# Substitution by substitution: a nanobody against ClpS

The target was the Clp protease protein ClpS from Bacteroidota.

Target sequence: MTHYFSNILRDQESPKINPKELEQIDVLEEKEHQIILYNDDVNTFEHVIDCLVKICEHNYLQAEQCAYIVHHSGKCSVKTGSLDELVPKCNALLEEGLSAEVV

Starting nanobody, numbered sequentially along the chain: QVQLVESGGGLVQAGGSLRLSCAASGSISGIFATGWYRQAPGKQRELVAAIFSSGGTLYADSVKGRFTLSRDNAKNTVYLQMNSLKPEDTAVYYCNVLANREYWGQGTQVTVSS

The predicted pose of the binder on its target:
């Protein structure tokens, strides 16, 4: 469990906000949560791509792009959504040996 | 030792076009991607575009619609067609091949004058 995850949850409590209403508010609107995938020296590109397709529901091109970005830039956002959706997916990525967190 | 050779850089006026080429001096097996990166003075190197072995592509938002990647497999060459060039595109452009190891070229200067 990461301390970063717990702090984000506490700061994000704003119930019943319609996503379309958030689009009409200025650029300081609250954000959805994200899964951030981090680079590692252990996993193959093929394994990372397969995980992104299976767990994060990427098509193959999305997964290729994300794996490439993670390799070169060190991290990439691979899924956005609610905590209820993202936490199980992040745990599945961790179970596959990847380095990920919800932010 | 395989080396990447970039060519096609130069001086061009804003609104103009250049085509960069990246060729390998030998065979590289297991290529996952070939990419173009750029670095302007005082800035960090950034991804411009990449083409995957699958044929898929990735473009930075700042170049979408203006830059196009293509590959000539017979020549083992990747091209970056750069159209509608802006002064902000001025940088050294580097070719990168990501395979079992990572290869970098020496870079080619692109200068876009106003």
């Amino acid at each position: 469990m990461t301390h970063y995850f717990s702090n984000i949850l506490r700061d994000q409590e704003s119930p019943k906000i319609n996503p379309k209403e958030l689009e009409q508010i200025d650029v300081l609107e609250e954000k959805e949560h994200q899964i951030i995938l981090y680079n590692d020296d252990v996993n193959t590109f093929e394994h990372v791509i397969d995980c992104l397709v299976k767990i994060c529901e990427h098509n193959y091109l999305q997964a290729e792009q994300c794996a490439y970005i993670v390799h070169h830039s060190g991290k990439c956002s691979v899924k956005t959504g609610s905590l209820d959706e993202l936490v199980p997916k992040c745990n599945a990525l961790l179970e596959e040996g990847l380095s990920a967190e919800v932010v | 030792q395989v080396q990447l050779v970039e060519s096609g850089g130069g001086l061009v006026q804003a609104g103009g076009s250049l085509r960069l080429s990246c060729a390998a001096s030998g065979s590289i097996s297991g290529i996952f991607a070939t990419g173009w990166y750029r670095q302007a003075p005082g800035k960090q190197r950034e991804l411009v575009a990449a083409i995957f072995s699958s044929g898929g592509t990735l473009y930075a938002d700042s170049v979408k619609g203006r830059f196009t990647l293509s590959r000539d497999n017979a020549k083992n060459t990747v091209y970056l067609q750069m159209n509608s060039l802006k002064p902000e595109d001025t940088a050294v452009y580097y070719c990168n091949v990501l395979a079992n190891r990572e290869y970098w070229g020496q870079g080619t200067q692109v200068t876009v004058s106003s």

All the structures and outcomes here came from computational predictions of the interface, and none was measured.

## 1. Phe32Tyr/Gly56Asp/Leu58Glu

The starting nanobody was the first reference. Its Phe32, in CDR1, lay against the target's Phe45, Ile49, Glu64 and Tyr68. In CDR2, Gly56 grazed target Leu61, and Leu58 rested on target Gln65 and Ile69.

Together, these substitutions sharply weakened predicted affinity, and the variant could not be placed reliably on the target. Two new carboxylates near a helix already carrying Glu64 may have been repelled, though the added tyrosine hydroxyl could also have interfered.

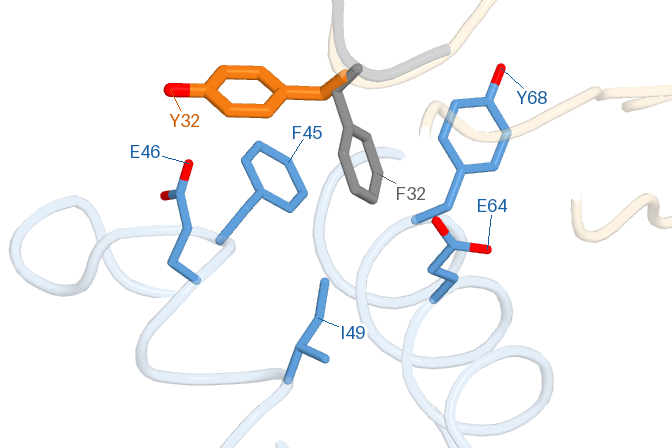
Phe32Tyr overlaid on the reference pose near target Phe45, Ile49, Glu64 and Tyr68, with the old side chain gray, the new one orange and target residues blue. Throughout, dashed lines are the polar contacts of just the one model drawn; some don't hold up in repeat predictions, and the text doesn't count them.

## 2. Ile31Val/Leu58Arg/Ala99Ser

Neither Ile31 in CDR1 nor Ala99 in CDR3 had a lasting contact with the target, while Leu58 sat against target Gln65 and Ile69.

Predicted affinity was badly compromised, with no dependable binding geometry. Arg58 was the natural suspect, since it put a long, charged side chain at the only one of these positions in steady contact. The other two could still have altered their loops.

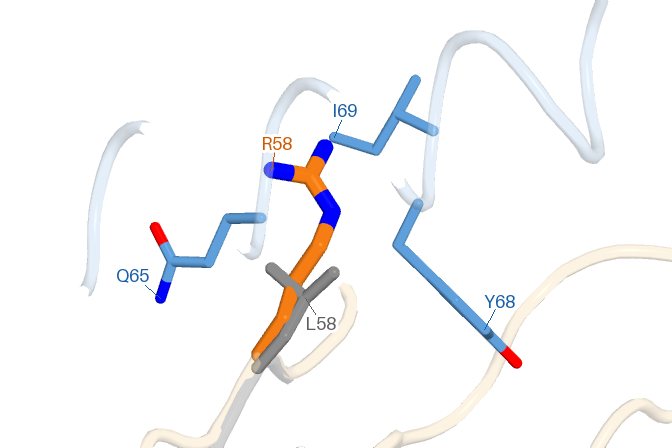
Leu58Arg overlaid on the reference pose, beside target Gln65, Tyr68 and Ile69.

## 3. Ala33Leu/Ala50Ile/Ser54Asn

The methyl groups of Ala33 in CDR1 and Ala50 in CDR2 both touched target Tyr68. Ser54, also in CDR2, hydrogen-bonded to target Glu64.

With these substitutions, binding would probably be much poorer. No trustworthy complex emerged. Enlarging both alanines may have filled the space the tyrosine ring needed, and asparagine may have been a poor geometric match for the serine's bond.

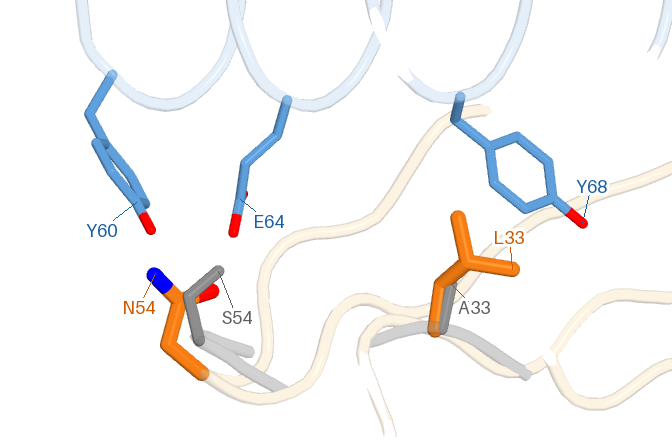
Ser54Asn and Ala33Leu overlaid on the reference pose, with target Tyr60, Glu64 and Tyr68.

## 4. Ala33Ser/Leu58Arg

This design added a hydroxyl to Ala33, next to target Tyr68, and replaced the leucine that met target Gln65 and Ile69.

Predicted affinity fell below the reference, and the binding mode was uncertain. Arginine at 58 had now appeared in two losing designs, but never alone. A polar group pressed against the tyrosine ring may have carried its own cost.

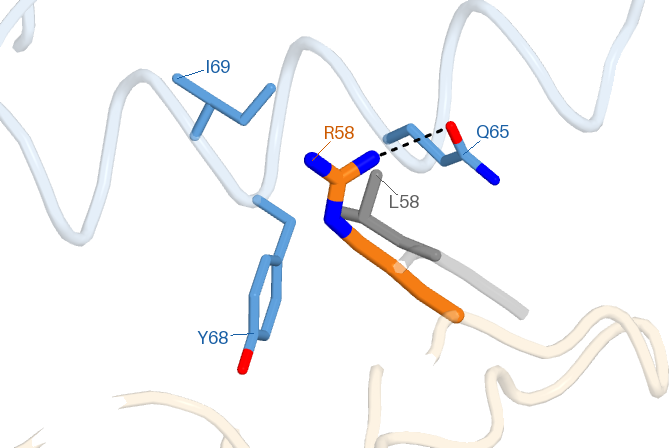
Leu58Arg, shown with target Gln65, Tyr68 and Ile69.

## 5. Phe32His/Phe52Leu/Leu98Phe

Phe32 spanned target Phe45, Ile49, Glu64 and Tyr68. Phe52 in CDR2 covered target Leu61, Glu64, Gln65 and Tyr68, and Leu98 in CDR3 nestled against target Phe45, Tyr68 and His71.

The combination improved predicted affinity and became the reference. His32 retained only Phe45, Leu52 gave up Leu61, and Phe98 kept the leucine's partners. Elsewhere on the binder, Ser53 and the Ser54 backbone gained hydrogen bonds to target Glu64, and Leu58 reached target Tyr68.

Smaller residues at 32 and 52 may have let CDR2 settle closer to Glu64, while a ring at 98 plausibly suited its aromatic neighbors. The three contributions could not be separated.

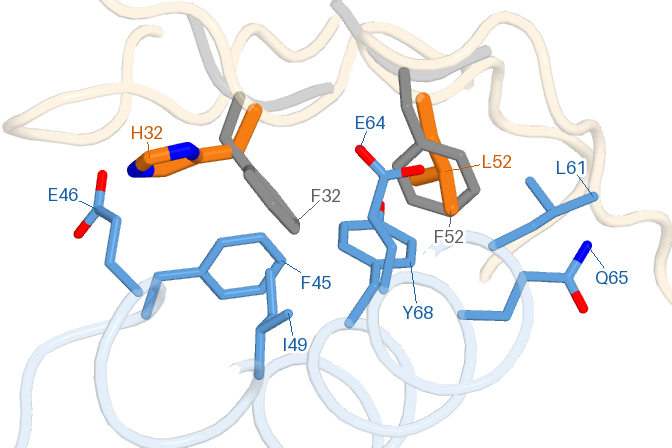
Phe52Leu and Phe32His among target Phe45, Ile49, Leu61, Glu64, Gln65 and Tyr68.

## 6. Ala50Val/Gly56Ser

Both substitutions enlarged small CDR2 residues: Ala50, which touched target Tyr68, and Gly56, which brushed target Leu61.

Predicted affinity improved again, making this the reference. Val50 stayed against Tyr68, although the binder's framework Leu47 lost touch with that ring. Ser56 made only glancing contact with target Leu61, Glu64 and Gln65. A hydroxyl might suit those polar neighbors, but the contacts did not clearly explain the gain.

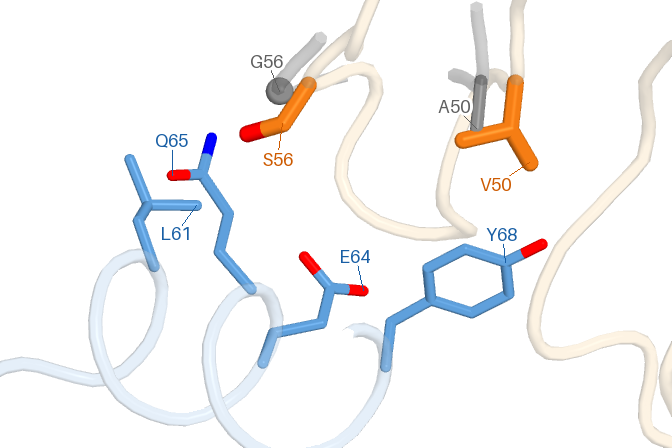
Gly56Ser and Ala50Val, with target Leu61, Glu64, Gln65 and Tyr68.

## 7. Ala33Leu/Leu52Lys

Ala33 bordered target Tyr68, and Leu52 lay across target Glu64, Gln65 and Tyr68.

This pair would be expected to compromise binding severely. The nanobody adopted a different pose, with Leu33 against target Ile25 and Lys52 forming a salt bridge to target Glu29, close to the like charge of target Lys31. Bulk and charge beside Tyr68 probably spoiled the original fit, and a salt bridge elsewhere did not compensate.

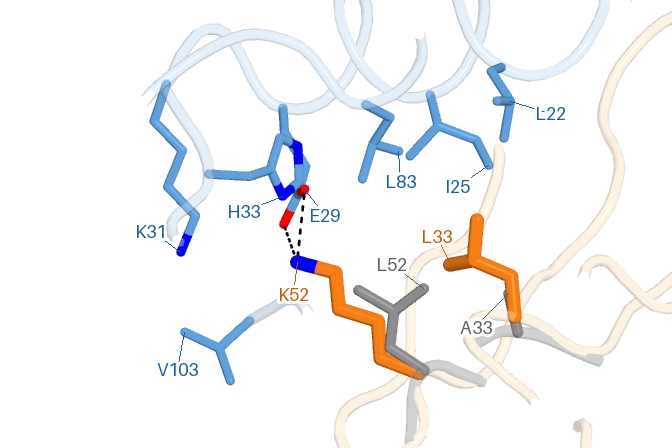
Leu52Lys and Ala33Leu, with the old binder overlaid on the new pose near target Ile25, Glu29 and Lys31.

## 8. Val50Ala/Leu58Gln

Val50, against target Tyr68, went back to alanine. Leu58, by now resting on target Gln65, became glutamine.

Predicted affinity rose far above the reference, and this design took its place. Gln58 hydrogen-bonded to the backbone and side chain of target Gln65 and to target His72, while lying along Gln65 and Tyr68. Ala50 still touched Tyr68, and the binder's Leu47 regained that contact. Binder Ser56 gained a hydrogen bond to target Glu64, as did the Thr57 backbone to target Gln65, though framework Tyr37 lost its bond to target His72.

A neutral amide can both donate and accept hydrogen bonds, which probably suited this polar patch. The return to alanine may also have helped seat the tyrosine.

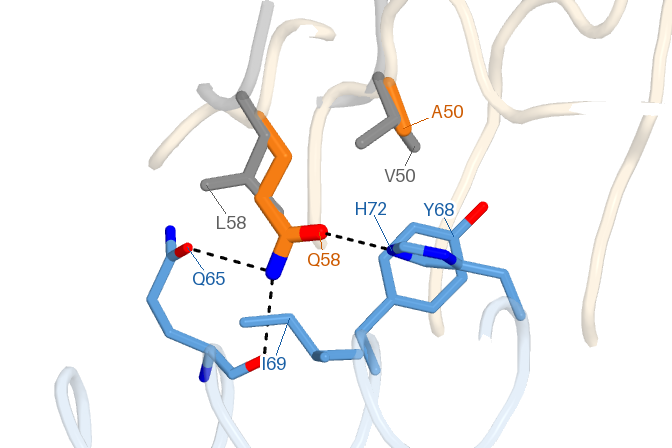
Leu58Gln and Val50Ala, with target Gln65, Tyr68, Ile69 and His72.

## 9. Ser56Gly/Phe98Trp

In the new reference, Ser56 hydrogen-bonded to target Glu64 and Gln65, and Phe98 sat among target Phe45, Tyr68 and His71.

These substitutions weakened predicted affinity. Gly56 only skimmed Gln65, and Trp98 reached the same partners as phenylalanine. Losing the serine's bonds was a plausible cause, although the larger ring may also have fitted less well.

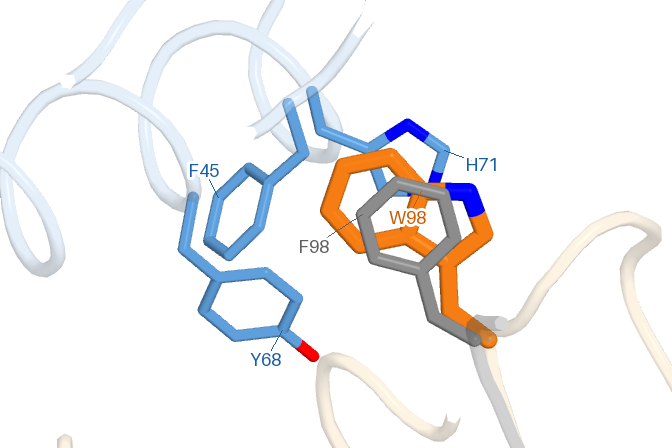
Phe98Trp beside target Phe45, Tyr68 and His71.

## 10. Ala33Asn/Thr57Val

Ala33 touched target Tyr68, while Thr57 in CDR2 bonded to target Gln65 through its backbone.

Predicted affinity dropped steeply, and the complex could not be modelled with confidence. Valine has the same backbone groups as threonine and could in principle have kept that bond. Suspicion therefore fell more on Asn33, a larger, polar residue beside the tyrosine.

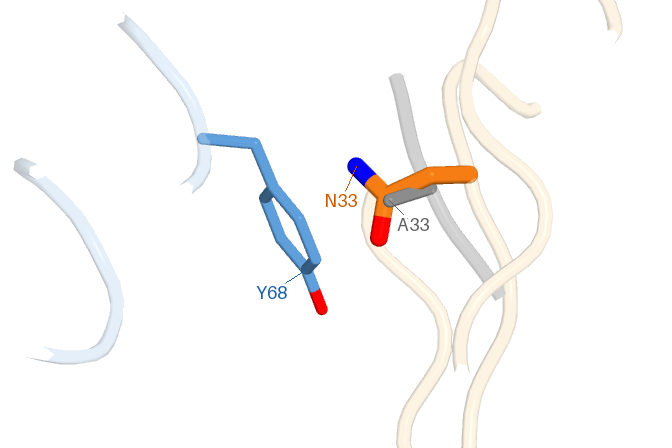
Ala33Asn overlaid on the reference pose, next to target Tyr68.

## 11. Gln58Asn/Phe98Leu

Gln58 linked target Gln65 and His72 by hydrogen bonds and leaned on Tyr68. Phe98 contacted target Phe45, Tyr68 and His71.

Binding would probably be weaker with this pair. Asn58 still bonded to Gln65 and touched Tyr68, but lost the bonds to His72 and the Gln65 backbone. The binder's Ser56 also lost its bond to Gln65, while Leu98 kept the same neighbors. Asparagine, one methylene shorter, was probably unable to span the patch.

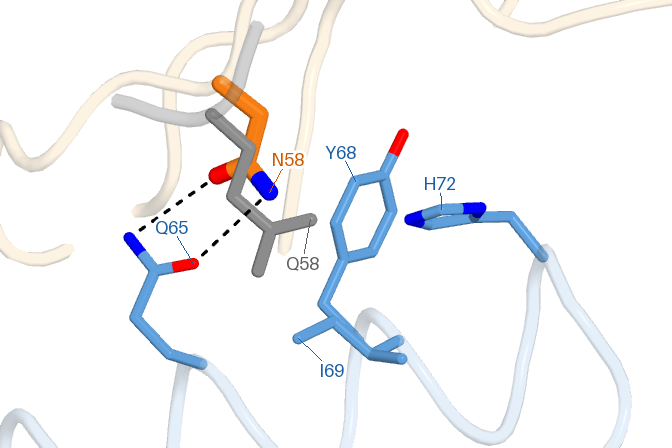
Gln58Asn, with target Gln65, Tyr68, Ile69 and His72.

## 12. His32Phe/Ser56Gly/Phe98Leu

Three positions reverted to their starting residues. His32 had touched target Phe45, Ser56 had bonded to target Glu64 and Gln65, and Phe98 had met target Phe45, Tyr68 and His71.

Predicted affinity was diminished relative to the reference. Phe32 recovered its contacts with target Ile49, Glu64 and Tyr68, and Leu98 kept the same partners, but Gly56 lost the serine's hydrogen bonds. Broader contact at 32 apparently did not offset the missing hydroxyl, the missing ring at 98, or both.

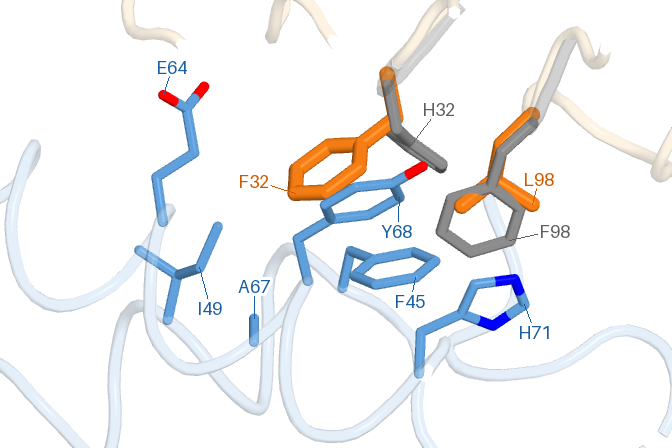
His32Phe and Phe98Leu, with the old binder overlaid on the new pose near target Phe45, Ile49, Glu64, Tyr68 and His71.

## 13. His32Arg/Leu52Ile/Ser53Leu

His32 adjoined target Phe45, Leu52 covered target Glu64, Gln65 and Tyr68, and Ser53 in CDR2 hydrogen-bonded to target Glu64.

The trio greatly weakened predicted affinity and left the nanobody's placement unresolved. Leucine at 53 offered no hydroxyl to the glutamate, which was one likely cost. Arginine's length and isoleucine's branching near the backbone could have added others.

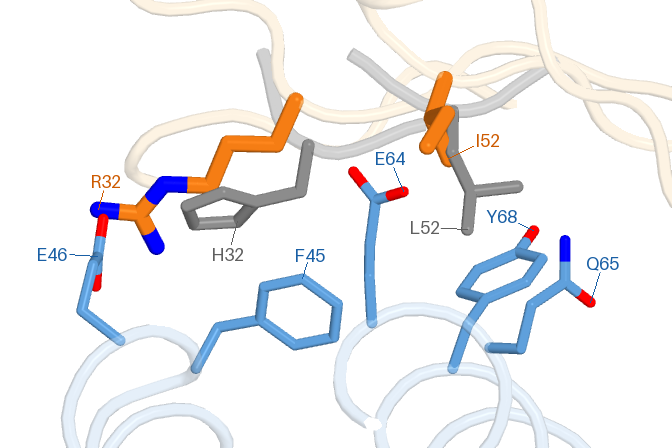
Leu52Ile and His32Arg overlaid on the reference pose, with target Phe45, Glu46, Glu64, Gln65 and Tyr68.

## 14. Ala33Pro/Ser53Met

This design replaced Ala33, against target Tyr68, and Ser53, a hydrogen-bond partner of target Glu64.

Predicted affinity was heavily compromised, with no credible docking arrangement. Proline may have distorted CDR1 or crowded the tyrosine, and methionine put a long, nonpolar side chain where a small donor had served the carboxylate.

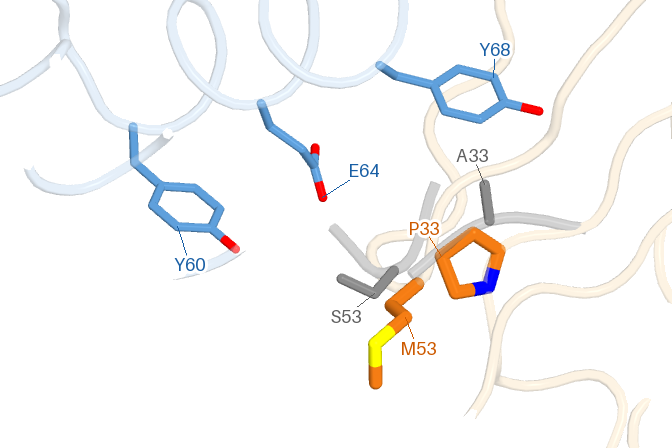
Ser53Met and Ala33Pro overlaid on the reference pose, with target Tyr60, Glu64 and Tyr68.

## 15. Ala50Leu/Ser53Asp

Ala50 sat beside target Tyr68, and Ser53 again started out bonded to target Glu64.

Binding would be expected to suffer greatly, and no reliable pose was found. Aspartate probably faced the glutamate with a like charge. Valine had been tolerated at 50, but leucine, like isoleucine earlier, may have exceeded the available room.

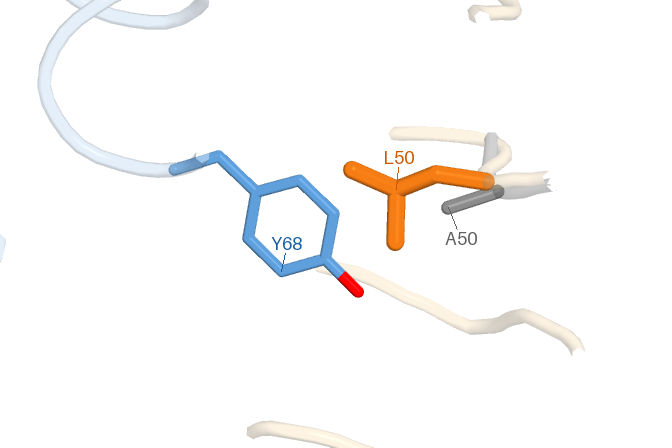
Ala50Leu overlaid on the reference pose, next to target Tyr68.

## 16. His32Tyr/Phe98Asp

His32 and Phe98 both touched target Phe45, with Phe98 extending to target Tyr68 and His71.

Predicted affinity ended far below the reference, and the pose was uncertain. Aspartate would have placed a charge among aromatic rings while removing much of the nonpolar surface. Tyrosine at 32 had also been part of the first design, so it remained a suspect too.

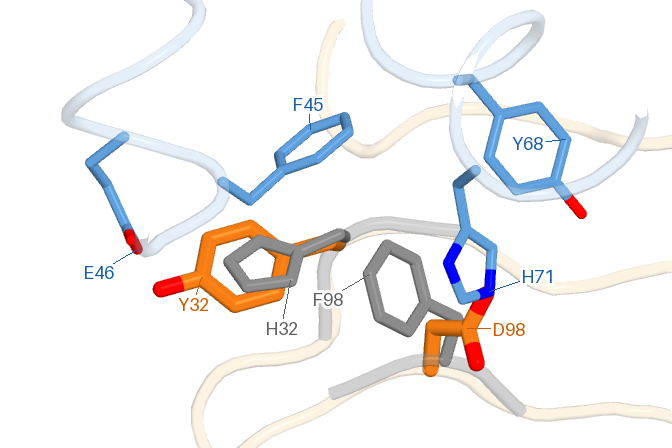
Phe98Asp and His32Tyr overlaid on the reference pose, with target Phe45, Glu46, Tyr68 and His71.

## 17. Ser54Gly/Phe98Trp

Ser54 bonded to target Glu64 through both backbone and side chain. Phe98 occupied the cluster of target Phe45, Tyr68 and His71.

The pair markedly weakened predicted affinity. Gly54 kept only the backbone bond, and Trp98 again found no new partners. Design 9 had also carried Trp98, with a milder decline, hinting that the serine at 54 mattered more than the one at 56.

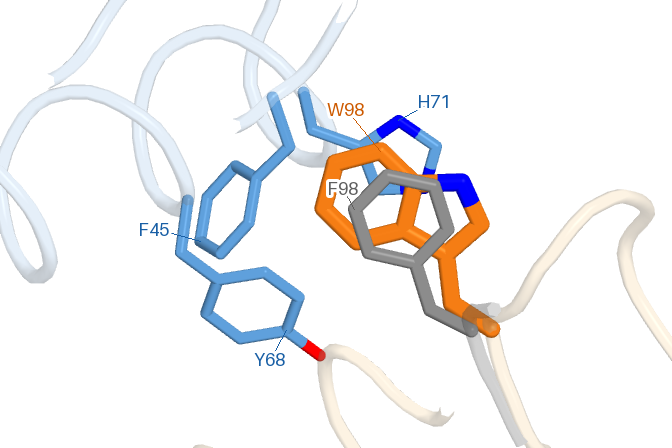
Phe98Trp, shown with target Phe45, Tyr68 and His71.

## What the predictions favor against ClpS

Design 8 was the best overall, with a confidently modelled interface and far better predicted affinity than the start. It carried Phe32His/Phe52Leu/Gly56Ser/Leu58Gln/Leu98Phe.

Final sequence: QVQLVESGGGLVQAGGSLRLSCAASGSISGIHATGWYRQAPGKQRELVAAILSSGSTQYADSVKGRFTLSRDNAKNTVYLQMNSLKPEDTAVYYCNVFANREYWGQGTQVTVSS

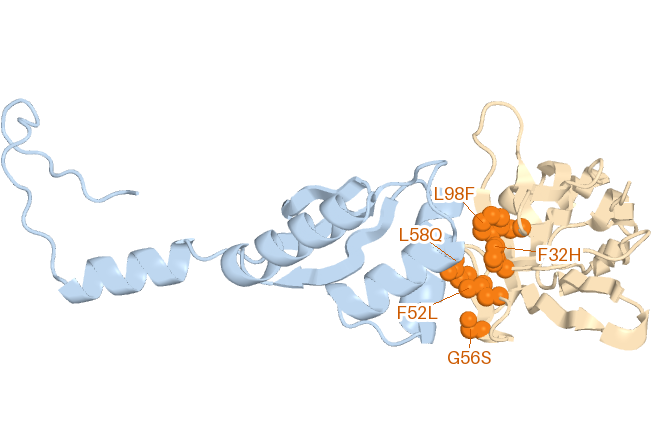
The final complex, with the target pale blue, the binder pale orange and side chains that differ from the start as orange spheres.

Because substitutions always came in groups, the preferences at individual positions remained inferences.

The predictions favored a close-fitting cradle for target Tyr68, formed by the binder's Ala33, Leu47, Ala50, Leu52, Gln58 and Phe98, with a hydrogen bond from Tyr37. Every design that replaced Ala33 lost ground, and position 50 appeared to tolerate nothing larger than valine. Around target Phe45 and His71, the preferred combination was histidine at 32 and phenylalanine at 98, with binder Glu102 hydrogen-bonding to His71.

Along the target's Glu64, Gln65 and His72, the predictions favored neutral hydrogen-bonding groups of the right length. Binder serines at 53, 54 and 56 engaged Glu64, the Thr57 backbone held Gln65, and glutamine at 58 reached both Gln65 and His72.

They argued against added bulk at 33 or 50, against losing the CDR2 serine hydroxyls, against shortening Gln58, and against new charges at 32, 52, 53, 56, 58 or 98.